A proline sat in the middle of a helical stretch of the target, a DUF2750 domain-containing protein from Alteromonadaceae, offering its nonpolar ring to the binder. Around it lay a hydrophobic surface, a helix rich in acidic residues and a strand whose backbone was open to hydrogen bonding.

Target sequence: MNEISQENFLALSKMLPELRFEYALTQMIEKQSLWGLYGENGWVMLKADDDACIPIWPHKEFAEAWVKNEFPDCQPKQIDFVEWIGTWLPGMKNNNTLVLVFPLGDDEEGIMLEAEEMIDCIEEDLKKLAANDPS

Starting binder, a 72-residue minibinder: EADVYYFPLSAYFRDDDDDDEEEFEAELRELRRLFEEAFRGGDLELIILLIKYIFDYYSDNFVFLFLVRIRR

Co-folded model of the target and the binder:
Amino acid sequence: MNEISQENFLALSKMLPELRFEYALTQMIEKQSLWGLYGENGWVMLKADDDACIPIWPHKEFAEAWVKNEFPDCQPKQIDFVEWIGTWLPGMKNNNTLVLVFPLGDDEEGIMLEAEEMIDCIEEDLKKLAANDPS
Amino acid sequence: EADVYYFPLSAYFRDDDDDDEEEFEAELRELRRLFEEAFRGGDLELIILLIKYIFDYYSDNFVFLFLVRIRR
């Protein structure tokens, strides 16, 4: 269930950042988990132009592919969804740290947003998932 | 080309309230249980309420040292 097929890996790799973002939201809700990066001394945070962000992925395999390019001593580590909304996002809000959602290698970056924006987007995605229910 | 920082993820509410830490962890476990029940039951309104409550509550009651870098 948590492992992704080669066909799905390739299909997701071709999505535009906005579609990857929507996919990642749905996946973290449905699986109740997501993936970050863990190094020898703790969780990985990226800094660019004095802005800090934490990258996350919906599938372990994408985090593995991403880290191979730049961070060989790091590995994917699963984050529980309740910990995401109750520990990670509150801390990121208080520390002005952004979320980088589902980046790919090379020049294909993910959508970047604030912790409060992530909460709002999760709620919007839940509403979309529920709208498909009445049949 | 991006700088990489490692940090331990720690939740610090207060630096001298050990009793409150146990209650906080128990509360988070209960909120997790309620969330799982709401999600299993498909109660959209409760799920959204719990998400908002959890995020707002812990944002308002945390001094979060999530970016604590190990220095030596």

All structures and effects described here were predicted by computation, and none was checked by experiment.

That proline was the target's P90. At the start, F55, Y58 and S59 of the binder's third helix gathered around it, while binder I51 lay against target I85 and I119. The binder's second helix covered target F81 and V82. Near its N terminus, D3, Y5 and F7 formed backbone hydrogen bonds with target K47, M45 and W43. This binder served as the current lead until another came out ahead.

The first design, D3L/F62I/F64L/F66P, came out about level in the prediction. In the loop after the binder's third helix, F64 had rested on target T87, P90 and G91, and F66 on G91, M92, N95 and T97. Their replacements kept almost none of this, and position 62 remained marginal. Binder L3 also lacked the backbone bond to target K47. The contacts did not explain why these losses cost so little, and the substitutions were not kept.

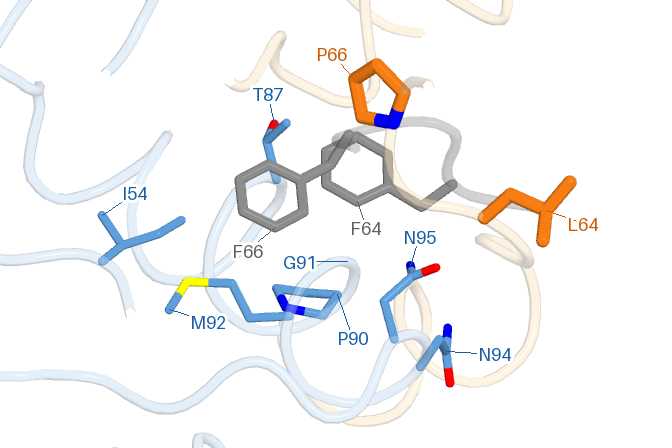
F64L and F66P near target T87, P90, G91, M92 and N95, with old side chains in gray, new ones in orange and target residues in blue. Throughout, dashed lines are the polar contacts of just the one model drawn; the text goes by what most predictions agree on, which may be fewer bonds.

R32M/F64L/F66S/L67K was disfavored by the calculation. R32, on the binder's second helix, had formed a salt bridge with target D80 and leaned on V82, whereas binder L67 had no lasting contact. Methionine cannot replace arginine's polar interactions, which may have mattered, but the variant could not be placed reliably and four positions had changed together.

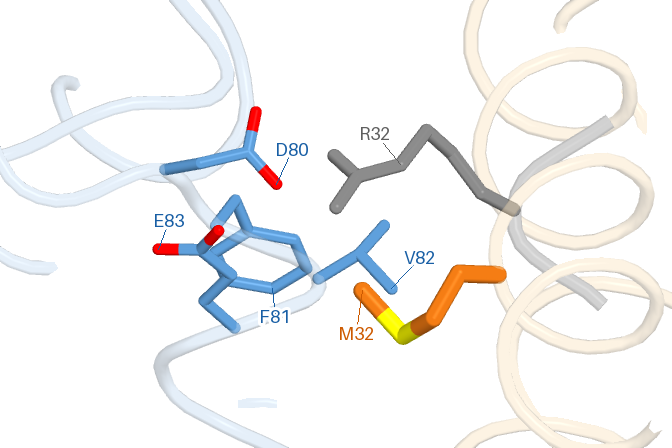
R32M, with the variant laid onto the earlier pose, beside target D80, F81, V82 and E83.

With R71P alone, the modelled interaction was essentially unchanged. Neither residue at this position in the binder's tail held on to the target, consistent with the neutral result, although binder F66 slipped away from target M92 and N95. The starting binder remained the current lead.

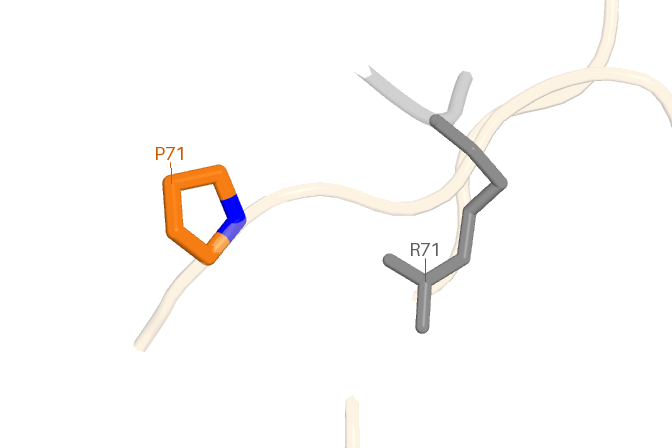
R71P, with the old binder laid onto the new pose and no target residue close enough to draw.

F66S made no appreciable difference to the prediction and was set aside. The small, polar serine gave up the ring's contacts with target G91, M92, N95 and T97, while binder Y12 picked up N95. Tested alone, this substitution suggested that F66 was dispensable, however well packed it looked.

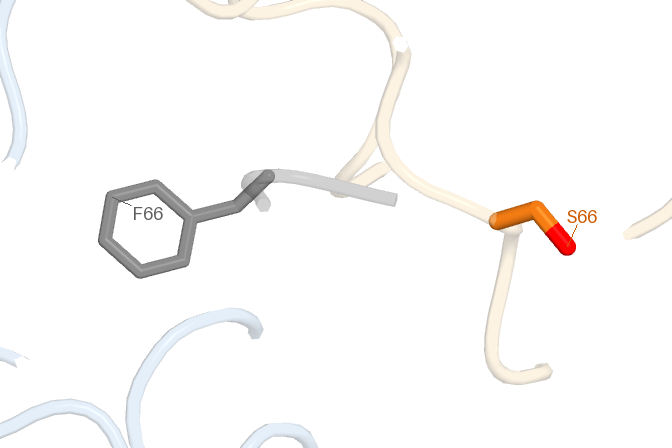
F66S, with the old binder overlaid on the new pose and no target residue within drawing range.

I48H/I51Y/I54L gave a poorer predicted binder. All three isoleucines belonged to the binder's third helix: I48 had lain along target E123 and K127, I51 against I85 and I119, and I54 against I85. Rigid rings with polar atoms may have fitted this closely packed face badly, though no dependable pose emerged to show it.

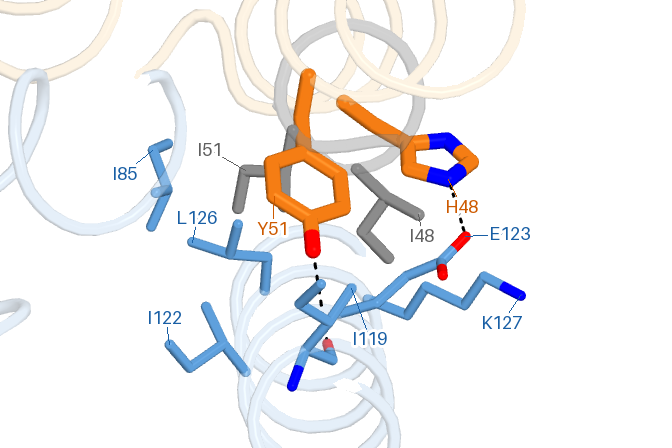
I51Y and I48H among target I85, I119, I122, E123, L126 and K127.

The calculation neither favored nor disfavored Y6N/F64Q/F66Q/L67S. At binder position 6, asparagine kept target N41 and G42 but lacked tyrosine's reach to G39, V44 and C74, and the two glutamines largely let go of the target. New contacts from binder Y12 to target N95 and T97, and from binder F13 to target T87, may have compensated. The current lead stayed as it was.

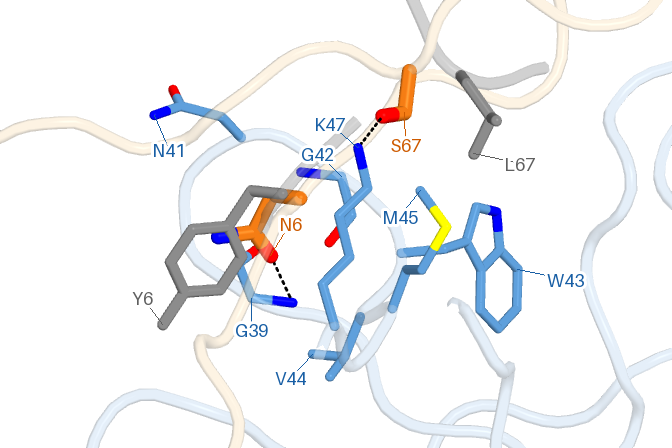
Y6N and L67S by target G39, N41, G42, W43, V44 and M45.

L44F/K52R/F64L/F66Y came out ahead in the prediction and became the current lead. On the binder's third helix, F44 retained leucine's contacts with target L126 and A130, though not K127, and R52 preserved lysine's salt bridges to target D120 and E123. Binder L64 only grazed target N94, and Y66 had no stable partner. Arginine's broad charged group may have suited the acidic pair, but the contacts showed no clear gain, and no single substitution could be credited.

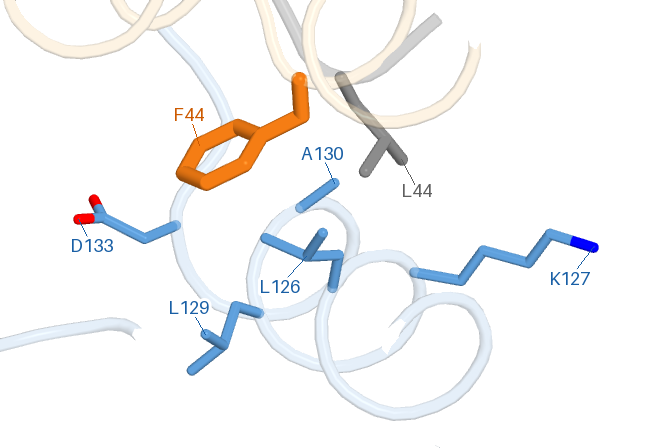
L44F next to target L126, K127, L129 and A130.

The modelled interaction became much weaker with I54T/F55M/L67S. Binder F55 had spanned target L89, P90, K93, E116 and I119, while binder I54 touched target I85 and binder L67 touched target M45. The variant had no trustworthy pose. Every substitution reduced nonpolar surface, and exchanging a broad ring that bridged two target helices for a flexible chain was one plausible cause.

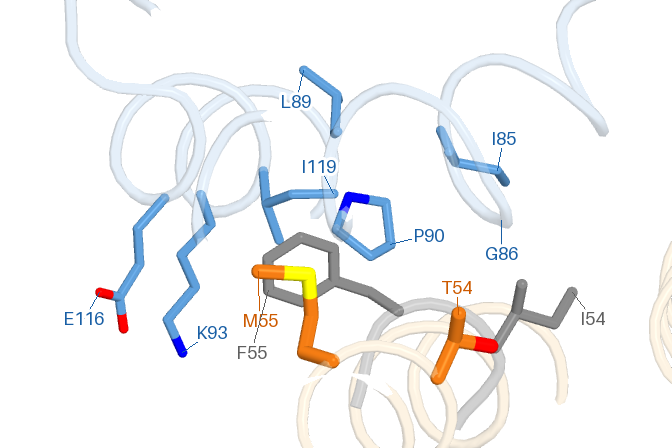
F55M and I54T facing target I85, L89, P90, K93, E116 and I119.

R32L/Y58F/L65N fell behind in the prediction. It removed the charge that paired with target D80, the hydroxyl of a tyrosine lying on target G86 and P90, and a loop leucine touching target N95. Without a reliable structure these effects could not be separated, although this was again a setback that included the loss of binder R32.

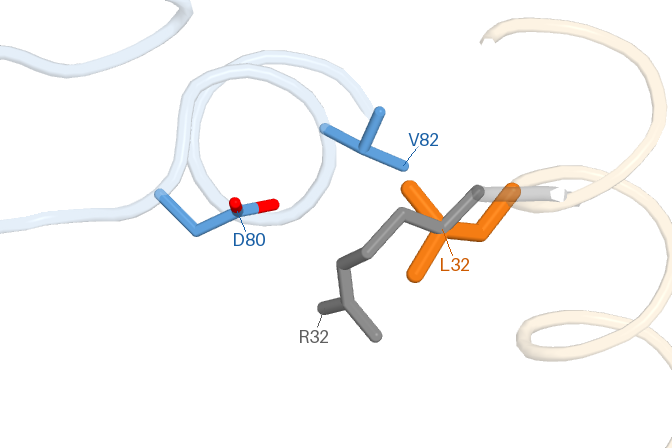
R32L beside target D80 and V82.

I47W/F55M/F62Y was strongly disfavored by the calculation. Binder I47 had rested on target L126, where tryptophan would demand much more room, and binder F62 had lacked a steady contact. No convincing pose was found. F55M had now appeared in two large losses with different companions, which suggested, without proving, that the surface between target P90 and I119 needed the aromatic ring.

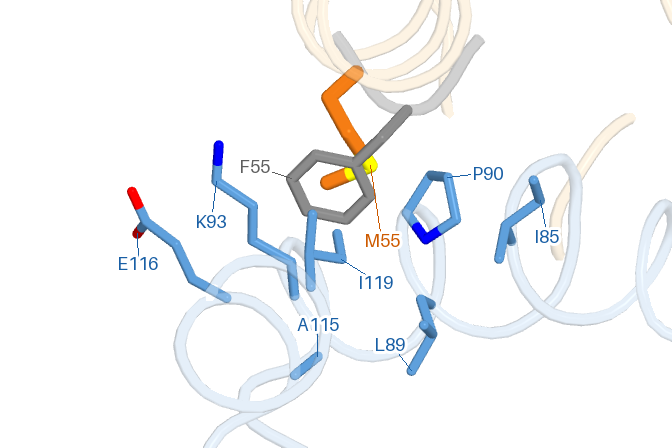
F55M amid target L89, P90, K93, A115, E116 and I119.

F7I/I51F/Y58L produced a far poorer predicted binder, whose placement was uncertain. Binder F7 had nestled among target W43, M45, I54 and W88, and binder Y58 had covered target G86 and P90. Both lost their rings, while binder position 51 gained one against target F81, I85 and I119. As with tyrosine earlier, a ring at 51 may have been too bulky, but the other substitutions could also have been responsible.

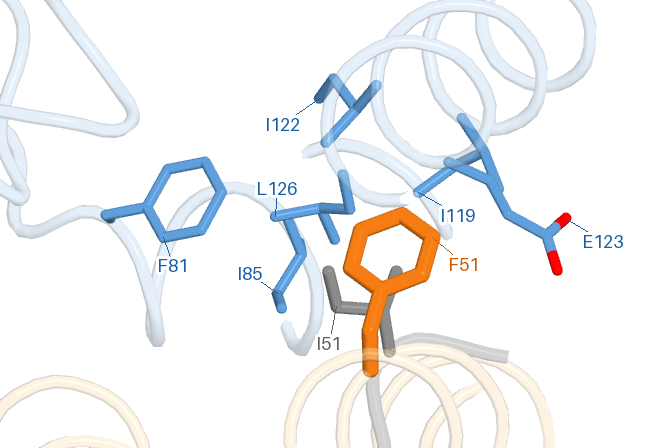
I51F surrounded by target F81, I85, I119, I122, E123 and L126.

The calculation favored F35L/F44V/R71P, and all three were carried forward. Binder L35 only brushed target V82, where phenylalanine had covered F81 and V82, and binder F39 took over the F81 contact. Binder V44 still reached target L126 and A130, so a large ring seemed unnecessary there. P71, neutral on its own earlier, still had no steady contact. Smaller side chains may have let the helices settle better, though the contacts gave no firm explanation.

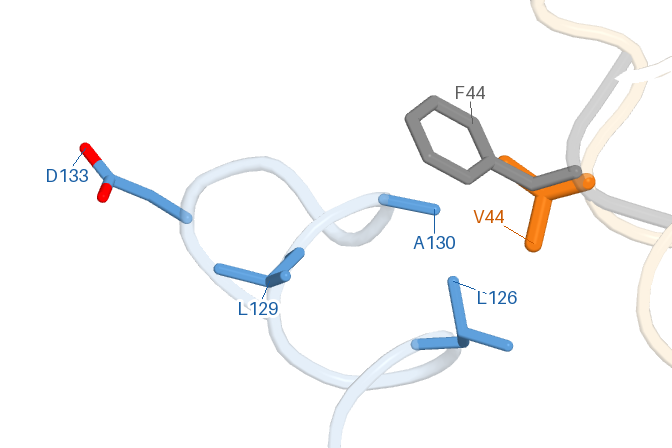
F44V near target L126, L129, A130 and D133.

With F24V/F39V/I51M the modelled interaction grew stronger, and this design became the current lead. Binder M51 kept target I85 and I119, left F81 and extended to I122 and E123. Methionine is long, unbranched and flexible, so it may have followed a groove that rigid rings could not. Binder V39 traded target I29 for V82 while keeping Q32 and F81, and position 24 stayed off the interface. Binder L35 and E36 also settled on target V82, while binder R32 lost its salt bridge to target D80, so that particular pairing appeared replaceable. The gain belonged to the three substitutions together.

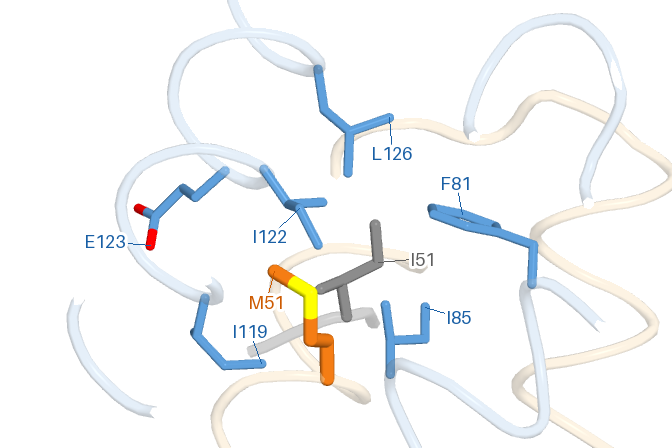
I51M among target F81, I85, I119, I122, E123 and L126.

F7W/L9I/S59G came out behind in the prediction. Binder F7 had touched target M45, but tryptophan merely skimmed N41 and G42, and binder position 9 lost its faint contact with target W43. Binder S59 had sat against target P90 and K93, which glycine hardly reached. Glycine also tends to destabilize helices, so either end of the interface could have suffered.

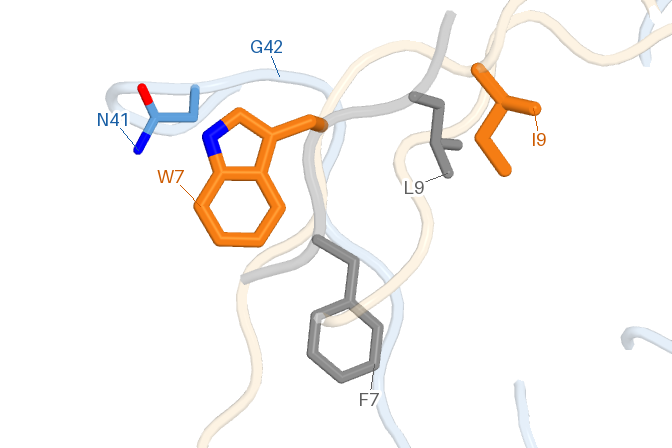
F7W and L9I, with the old binder laid onto the new pose, near target N41 and G42.

D3E/R32N/I48F was a poorer predicted binder. In the current lead, R32 had found a hydrogen bond to target T87, whereas the shorter asparagine only grazed V82, G86 and T87. Binder F48 met the same target residues as isoleucine had, E123, L126 and K127, and binder E3 gained a backbone bond to target K47. Losing arginine's reach was thus a plausible cause, in keeping with the earlier methionine and leucine variants, although position 32 was never changed alone.

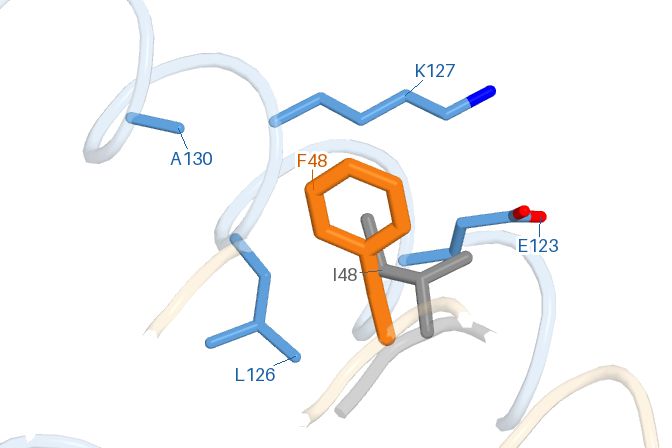
I48F alongside target E123, L126, K127 and A130.

F62I, on its own, was favored by the calculation and joined the current lead. Both side chains at this loop position lay on target T87, P90 and G91, with a backbone hydrogen bond to N94, but the pose shifted. Binder I54 reached target P90, binder L64 made a backbone bond to target N95, and binder Y66 met the target's I54, while binder Y6 and F7 lost target V44 and M45. In this pose the binder's C-terminal strand paired with the target strand that its N terminus had originally held. The compact isoleucine may have helped the loop seat this way. F62I had also been part of the neutral first design, so its benefit apparently depended on the surrounding sequence.

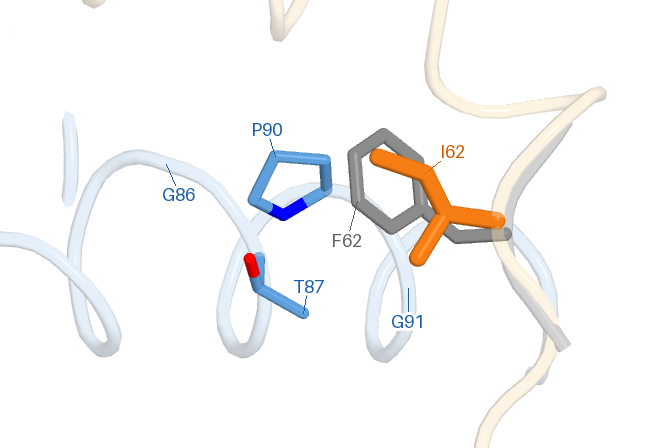
F62I against target G86, T87, P90 and G91.

R69H weakened the modelled interaction. On the binder's strand, R69 had made backbone hydrogen bonds with target M45 and K47, lain against V44 and F71, and formed a salt bridge with D73. Histidine, shorter and mostly uncharged, kept none of these. The pose moved, and binder F7 returned to target W43, suggesting that the arginine side chain had helped hold the strand pairing in place.

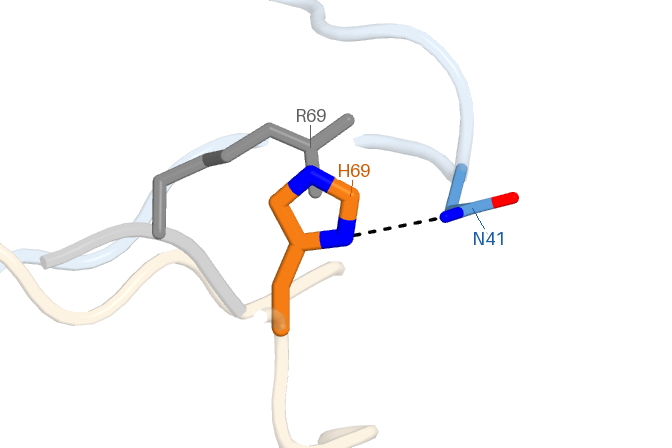
R69H, with the old binder overlaid on the new pose, near target N41.

R52K/D60N/L67N came out far behind in the prediction. Binder L67 had covered target G39, G42 and V44 while its backbone bonded to W43 and M45, and asparagine lost all of this. Binder K52 kept salt bridges to target D120 and E123 but missed E116, which arginine had reached, and position 60 lost only a glancing touch on target N94. The pose shifted, with the binder's N terminus back on the target strand. Placing a polar, poor strand former at 67 seemed the likeliest cause, though it was not isolated. Serine there had been tolerated in an early design, when L67 was not yet engaged.

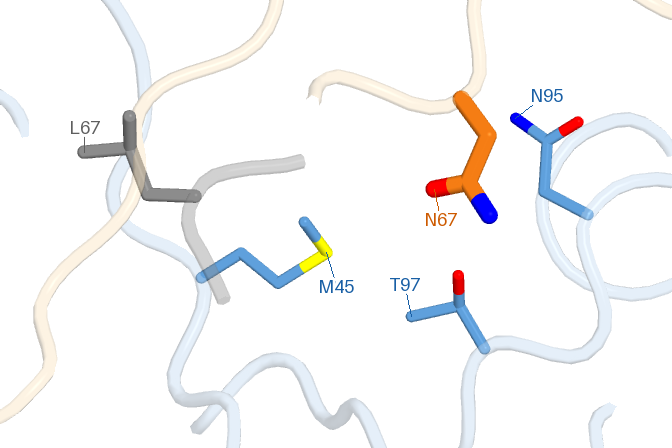
L67N, with the old binder laid onto the new pose, near target M45, N95 and T97.

The calculation disfavored R69Q. Glutamine is fairly long and polar but has no charge to offer target D73, and it ended up just brushing N41, without arginine's packing or backbone bonds. The pose moved again, and binder D3 and Y5 reclaimed target K47 and M45. Together with the histidine result, this suggested that position 69 needed arginine's combination of length and positive charge.

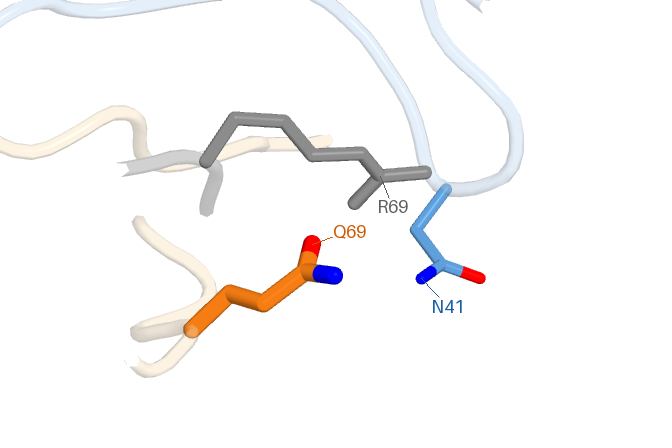
R69Q, with the old binder overlaid on the new pose, beside target N41.

The best design overall was the one that added F62I, a far better predicted binder than the start, with a confidently modelled interface. It carried F24V/F35L/F39V/L44V/I51M/K52R/F62I/F64L/F66Y/R71P.

Final sequence: EADVYYFPLSAYFRDDDDDDEEEVEAELRELRRLLEEAVRGGDVELIILLMRYIFDYYSDNIVLLYLVRIPR

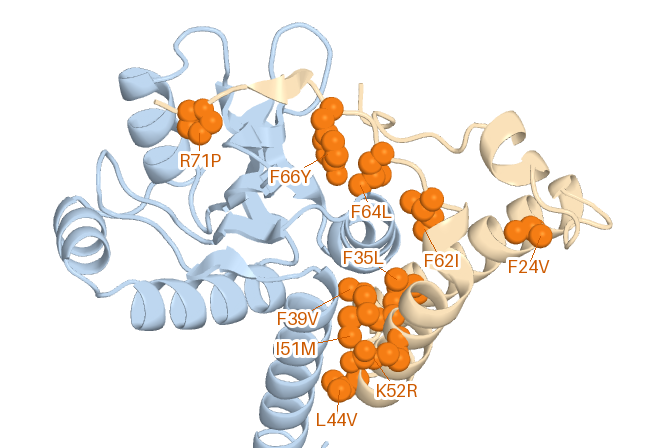
The whole final complex, with the target in pale blue, the binder in pale orange and side chains that differ from the start as orange spheres.

Against this target, the predictions favored a binder helix with a nonpolar face: aromatic F55 between target P90 and I119, flexible M51 among target I85, I119 and I122, and aliphatic residues at binder positions 48 and 54. Beside that face, they favored R52 opposite target E116, D120 and E123. Modest hydrophobic side chains sufficed at binder positions 35, 39 and 44, while the long, polar R32 reached target G86 and T87. The clearest evidence, from single substitutions, supported isoleucine at binder position 62, next to target P90, and arginine at 69, next to target D73. With the nonpolar L67, that arginine anchored a binder strand along target W43, M45 and K47.

The predictions disfavored histidine or glutamine at binder position 69. Less certainly, because these changes came in groups, they argued against rings at 48 or 51, loss of the ring at 55, replacement of R32, glycine at 59, and a polar residue at 67 once the strand had paired.